The target is a putative small-conductance mechanosensitive channel from Sphingomonadaceae, possibly just one domain of it.

Target sequence: MLGTVFLYVDPTADVARIRAKLVEVTTANARWDKRVVLLQVTDHRADALELRCLLSARNAGVAFDLRCDVREAMLDFLRTEMPEALVRGRQRIETAEGAAMVPFTRPSDAAG

Starting nanobody, numbered sequentially along the chain: EVQLVESGGGLVQAGGSLRLSCVASGIGASIDNMAWYRQPPGNERDWVATIVYDVTGYADSVKGRFTVSRDNAKNTLYLQMNSLEPEDTATYYCWDMLQQIWGQGTLVTVSS

Here is the predicted structure of the unmutated complex.
Amino acid sequence: MLGTVFLYVDPTADVARIRAKLVEVTTANARWDKRVVLLQVTDHRADALELRCLLSARNAGVAFDLRCDVREAMLDFLRTEMPEALVRGRQRIETAEGAAMVPFTRPSDAAG
Amino acid sequence: EVQLVESGGGLVQAGGSLRLSCVASGIGASIDNMAWYRQPPGNERDWVATIVYDVTGYADSVKGRFTVSRDNAKNTLYLQMNSLEPEDTATYYCWDMLQQIWGQGTLVTVSS
């Protein structure tokens, strides 16, 4: 039984390191039936890479539990060891004097 | 069509070493997502080792004794087997995880 786990990471993330962790956590999990473990970049969104983890287990119930275990381990890894891989909003802000930000003010608030 | 051909099997004494090869051929042949399995006489195929790009994983029974590697220029996957034991006796197969194809196998017999 093949199961899929999707991870969404920053486009600059080190995919090779994430792949290494996937293999580590999956091969250590007794629910893995030892047939398939791999990770592919399957899409590039505006602010994220889509990583597809493909895993195998002996049946659907075991596959569901394996996917949950692996998902949690991978998210914990990303949060604690690769926080730079977490999907983030980015803005490039350019100001005339380098540090200044243009304040946002609604027209109705300007009277004060 | 991709084909996988294993070689390097034979008879070896306990404590000895062998290196198995698996050559991938055909249009689209790749050795990026591969594994080694073995089938002991009268038993089912068991996982031995996985290699996904540069990431490796091993069954507990072979850790420290077996090493998987590859030569991309030759489209060849290797399994270096050291400190062989009689329980390592099996037909060894390479497995392409993406194409889901097996090689024909190569027999390894370890005598005491």

All structures and binding outcomes here come from computational prediction, and none has been measured in the lab.

Q: The binder's T50, in CDR2, only grazes the target's W32 and V37. What does T50S do?

A: It is predicted to impair binding, and the variant has no reliable docked arrangement. Serine lacks threonine's methyl group, which may support the interface or the binder's own shape. The starting design remains the reference, the best design so far.

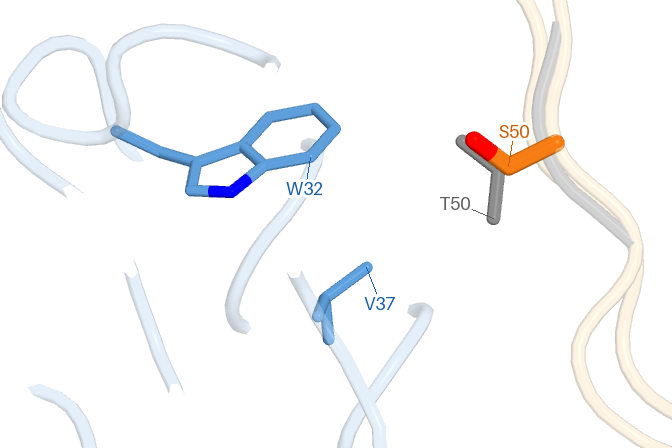
T50S overlaid on the reference pose near target W32 and V37, with the old side chain gray, the new one orange and target residues blue. These views use one predicted model apiece and draw its polar contacts as dashes; the text follows the consensus of the predictions, so the two can differ.

Q: In CDR3, L98 rests against L38 on a target strand. How does L98M fare?

A: Predicted binding is about the same, so leucine stays. Methionine also lies against L38, suggesting that either flexible or branched aliphatic side chains can cover this spot.

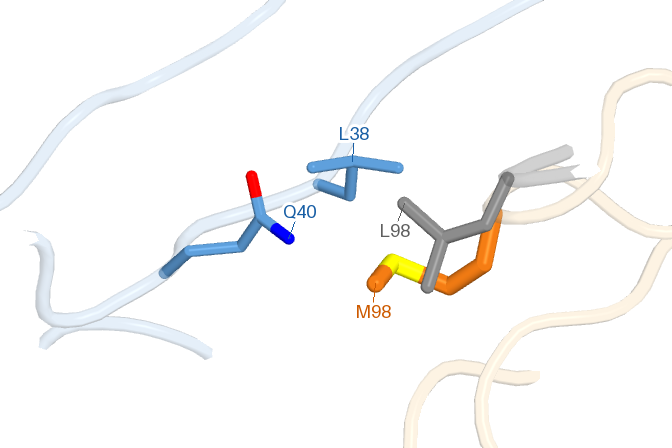
L98M beside target L38 and Q40.

Q: Also in CDR3, Q100 brushes the target's L2. What happens when Q100E adds a negative charge?

A: The prediction hardly moves, and the reference stands. Glutamate makes the same faint contact, probably too peripheral for the charge to matter.

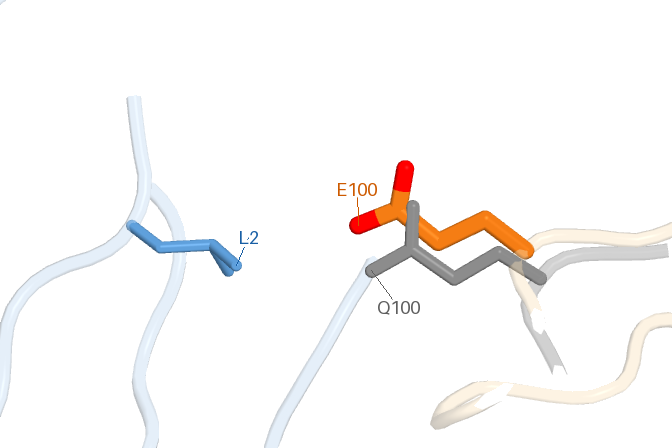
Q100E near target L2.

Q: What about Q100F, which offers the target's L2 an aromatic ring instead of glutamine's amide?

A: Again there is no real predicted change, and glutamine is kept. The ring skims L2 and V36, apparently without burying enough surface to help.

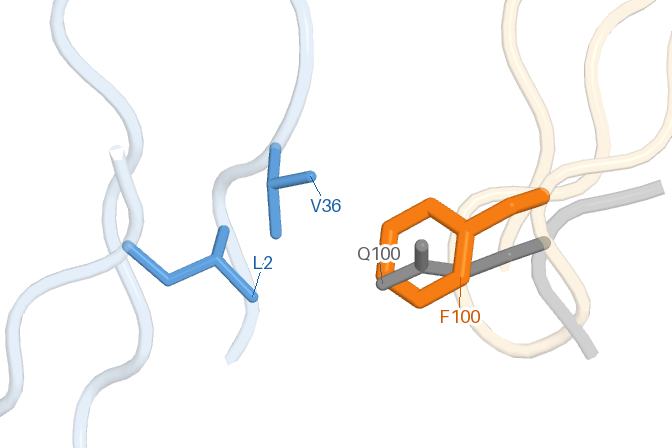
Q100F near target L2 and V36.

Q: V52, in CDR2, sits against both R19 on a target helix and L38 on the strand. What is the effect of V52R?

A: The result is a predicted loss, with no dependable binding pose. Arginine is probably too long for this space, and it would bring a positive charge close to R19.

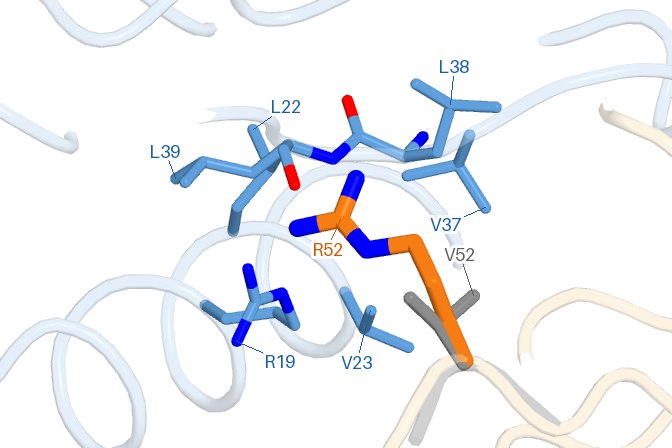
V52R overlaid on the reference pose, among target residues including R19, V23 and L38.

Q: V52W places a large, uncharged ring system where valine meets the target's R19 and L38. How does that compare?

A: This replacement is also predicted to impair binding, and its placement on the target is uncertain. Bulk is what tryptophan and arginine share, so limited room is the likely explanation. Valine stays.

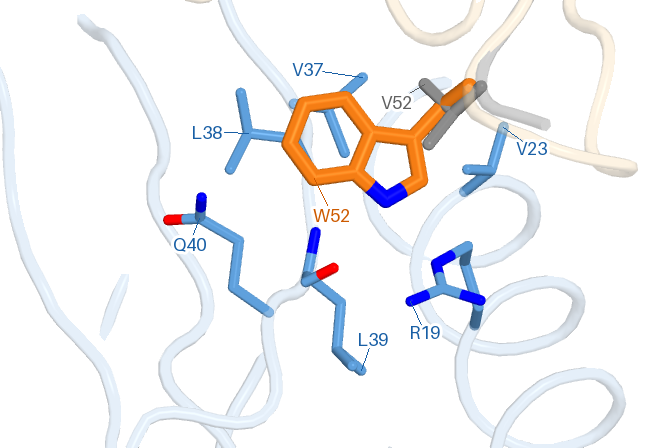
V52W overlaid on the reference pose, among target residues including R19, V37 and L38.

Q: G57, in CDR2, makes only glancing contact with V23 on the target helix. What does G57A change?

A: It brings a large predicted gain and becomes the new reference. The added methyl group settles against the target's T27, a turn along the helix from V23. It plausibly fills a small gap, and alanine may also steady a backbone that glycine left flexible.

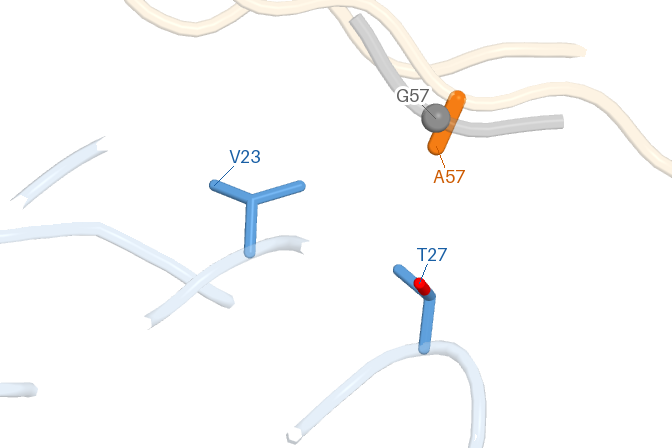
G57A beside target V23 and T27.

Q: The ring of Y53, in CDR2, lies against the target's R19. What follows from Y53A?

A: Predicted binding weakens, so tyrosine is retained. Alanine still contacts R19, but a methyl group cannot supply the broad face that an aromatic ring offers arginine.

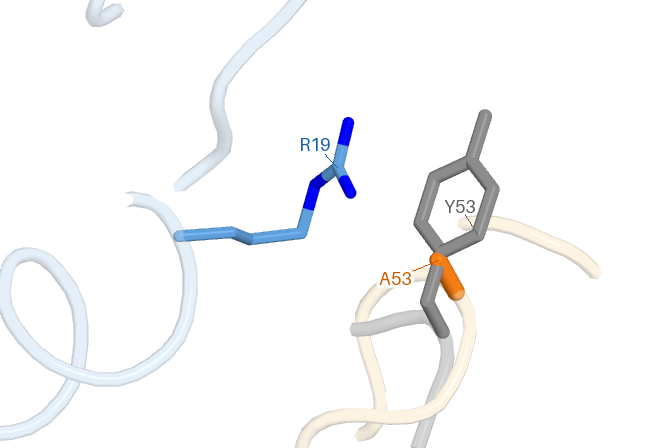
Y53A beside target R19.

Q: In the current reference, V52 touches the target's R19, V23 and L38. How does the polar replacement V52N behave?

A: It comes out about level in the prediction and is not adopted. Asparagine hydrogen-bonds to R19 and the backbone of L39 while staying against R19 and L38, and the binder's M97 picks up L38. The new bonds may only offset the lost V23 contact and the cost of burying an amide. Compact size appears to matter more here than polarity.

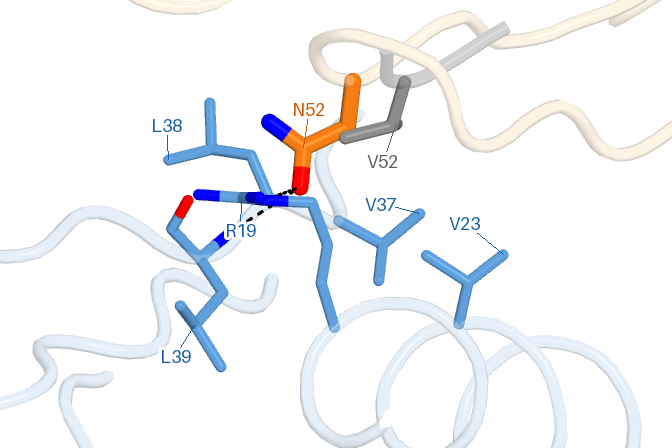
V52N among target R19, V23, V37, L38 and L39.

Q: Q100 now lightly touches the target's L2 and V36. What does Q100Y do?

A: A predicted loss leaves the reference in place, even though tyrosine presses more closely on both residues. The contacts do not explain this. Phenylalanine was neutral, so the hydroxyl could be responsible, but that variant predates G57A.

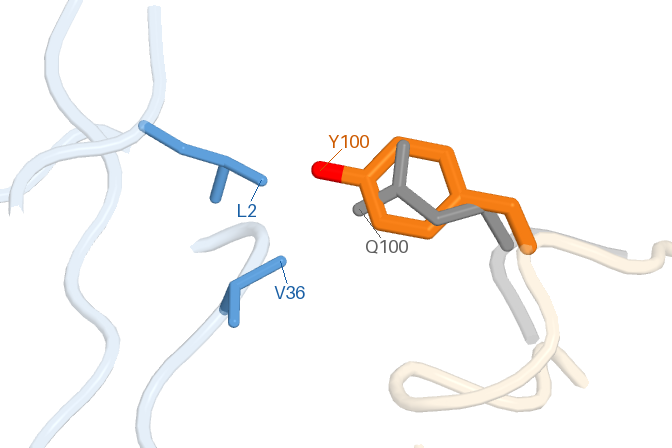
Q100Y beside target L2 and V36.

Q: V55, in CDR2, meets A20 and V23 on the target helix. What comes of lengthening it with V55I?

A: Isoleucine is predicted to impair binding and is dropped. It keeps both contacts and reaches R19 as well, but the extra carbon may crowd a spot where the loop already runs close to the helix.

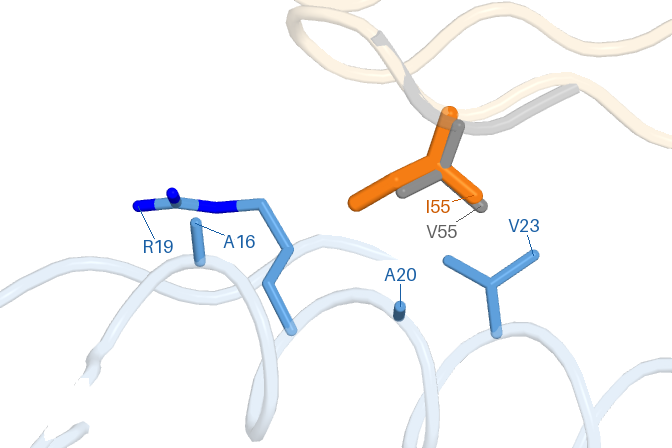
V55I near target A16, R19, A20 and V23.

Q: M97, in CDR3, lies along the target's R35, V36 and V37. How does M97L fare?

A: The predicted loss is large, and no trustworthy pose emerges. Leucine is similarly hydrophobic, but its shorter, branched side chain probably cannot follow the strand as methionine does.

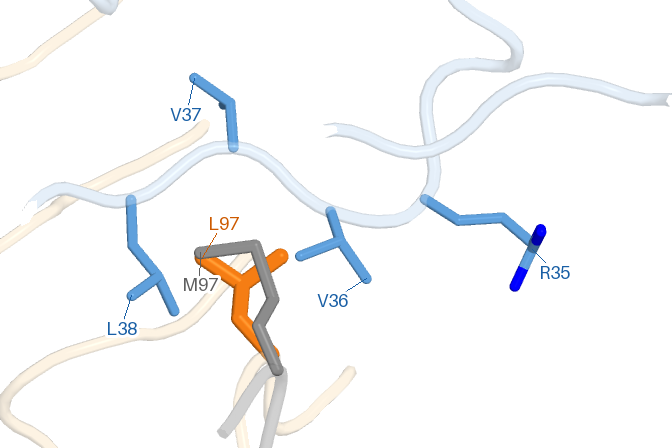
M97L near target R35, V36, V37 and L38.

Q: Y53E trades the ring lying on the target's R19 for a negative charge. What is the outcome?

A: Predicted binding falls sharply. Glutamate touches R19 without forming a salt bridge, and the binder's L98 loses its contact with L38. An opposite charge seems a poor substitute for the ring, so tyrosine stays.

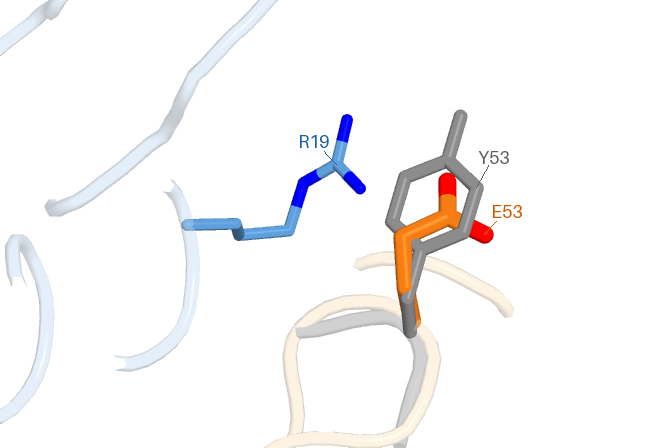
Y53E beside target R19.

Q: L98 covers the target's L38 with an aliphatic side chain. What happens with L98Y?

A: This variant gives a predicted loss and is set aside. Tyrosine only skims the target's L38, Q40 and R52. The rigid ring apparently cannot nestle against L38 as leucine and methionine do.

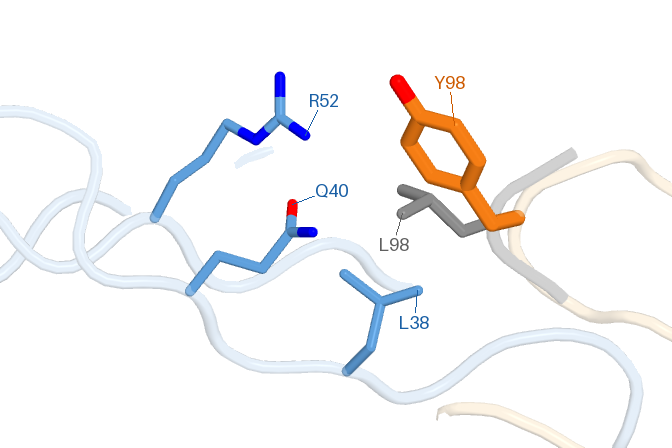
L98Y near target L38, Q40 and R52.

Q: From CDR1, N33 also rests on the target's L38. What does N33T do?

A: It is predicted to impair binding, so asparagine remains. Threonine keeps the L38 contact, but the binder's framework Y37 loses its hydrogen bond to the backbone of R35. The branched side chain may shift how the binder sits, though the cause is uncertain.

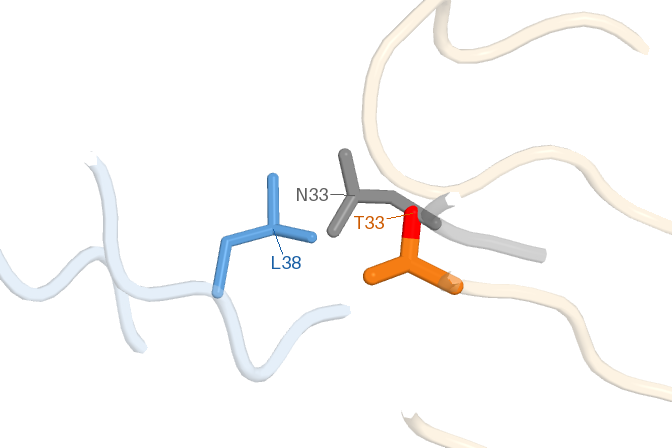
N33T beside target L38.

Q: M97F puts a ring where methionine runs along the target's R35, V36 and V37. How does it compare?

A: A large predicted loss results, and the binder docks differently. Phenylalanine contacts W32, R35 and V37 but no longer V36. Together with leucine, this suggests that the site needs a slender, flexible chain, and methionine is kept.

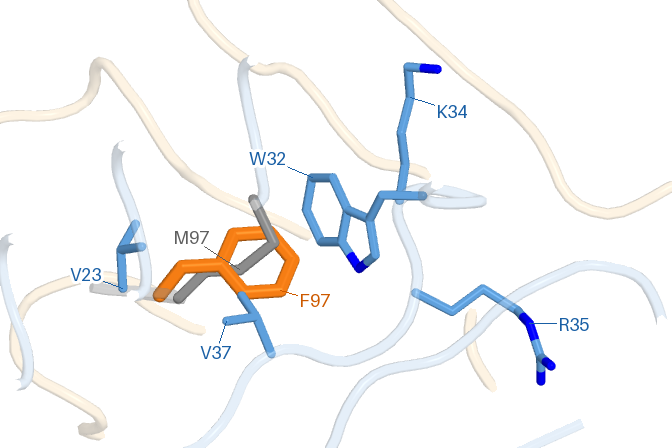
M97F near target W32, R35 and V37, with the old binder laid onto the variant's pose.

Q: V55A shortens the side chain facing the target's A20 and V23. What is the effect?

A: It is predicted to improve binding and joins G57A in the reference. Alanine keeps both contacts, and the order of alanine over valine over isoleucine suggests that less bulk lets the loop sit more comfortably against the helix. The binder's Y37 loses its hydrogen bond to R35 here too, so that loss alone is unlikely to explain N33T.

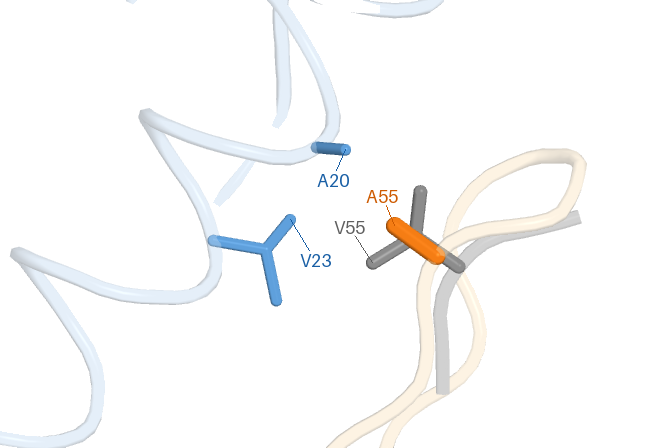
V55A beside target A20 and V23.

Q: Y53L offers the target's R19 an aliphatic side chain in place of the ring. What happens?

A: Leucine is predicted to impair binding severely and is not kept. It still touches R19, while the binder's W47 gains contact with T27, A55 gains R19 and M97 loses R35. Hydrophobicity alone seems insufficient, which again points to the value of the ring.

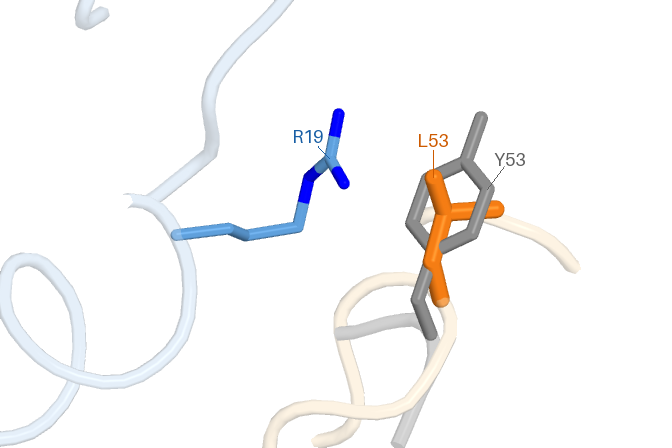
Y53L beside target R19.

Q: D32, in CDR1, has no consistent contact with the target. What does removing its charge with D32N do?

A: There is a predicted gain, and the replacement is carried forward. Asparagine makes no lasting contact either, although the binder's V52 now reaches the target's V37. Any benefit is probably indirect, through loop shape or overall charge, and the contacts do not settle which.

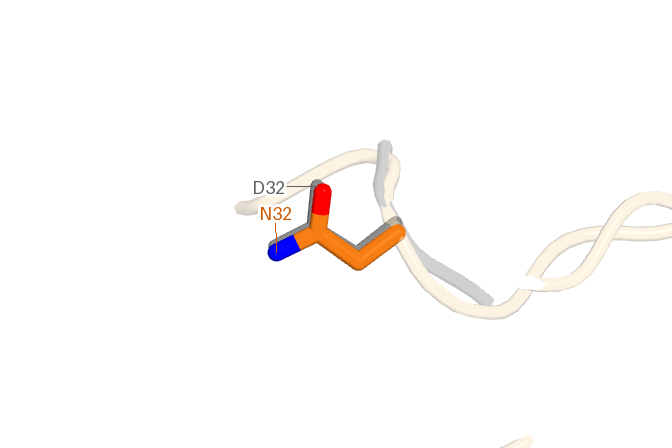
D32N, with no target residue close enough to be drawn.

The best design overall is D32N/V55A/G57A. Its modelled interface is confident, and its predicted binding is far better than that of the start.

Final sequence: EVQLVESGGGLVQAGGSLRLSCVASGIGASINNMAWYRQPPGNERDWVATIVYDATAYADSVKGRFTVSRDNAKNTLYLQMNSLEPEDTATYYCWDMLQQIWGQGTLVTVSS

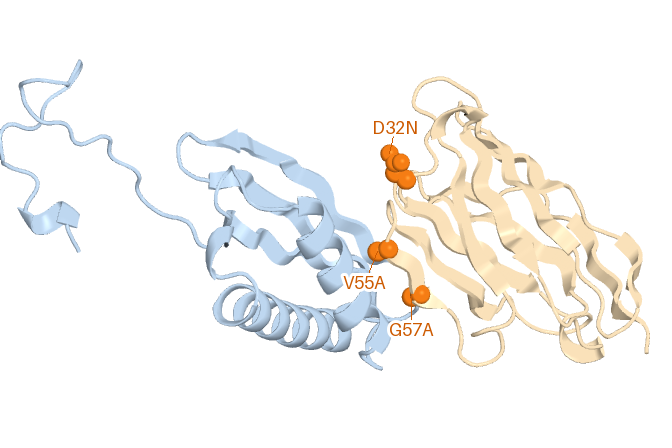
The final complex, with the target pale blue, the binder pale orange and the side chains that differ from the start as orange spheres.

Along the target helix, the predictions favor small side chains in CDR2, with alanine at binder position 55 against A20 and V23 and alanine at 57 against T27. The target's R19 is best served by tyrosine at 53, where alanine, glutamate and leucine all fall short. Position 52, between helix and strand, suits compact valine or asparagine rather than arginine or tryptophan.

Along the strand, they favor methionine at binder position 97 against R35 and V36, with neither leucine nor phenylalanine able to stand in. The target's L38 is best covered by asparagine at 33 and by leucine or methionine at 98. On the target loop, the binder's W47 lies against W32 and K34, while Y37 and W95 hydrogen-bond to the backbone of K34 and R35, respectively, though none of these three was varied.

At the margins, the predictions favor asparagine over aspartate at binder position 32, keeping threonine at 50, and avoiding tyrosine at 98 and 100. Across this surface, they favor a close fit over added bulk or extra contacts.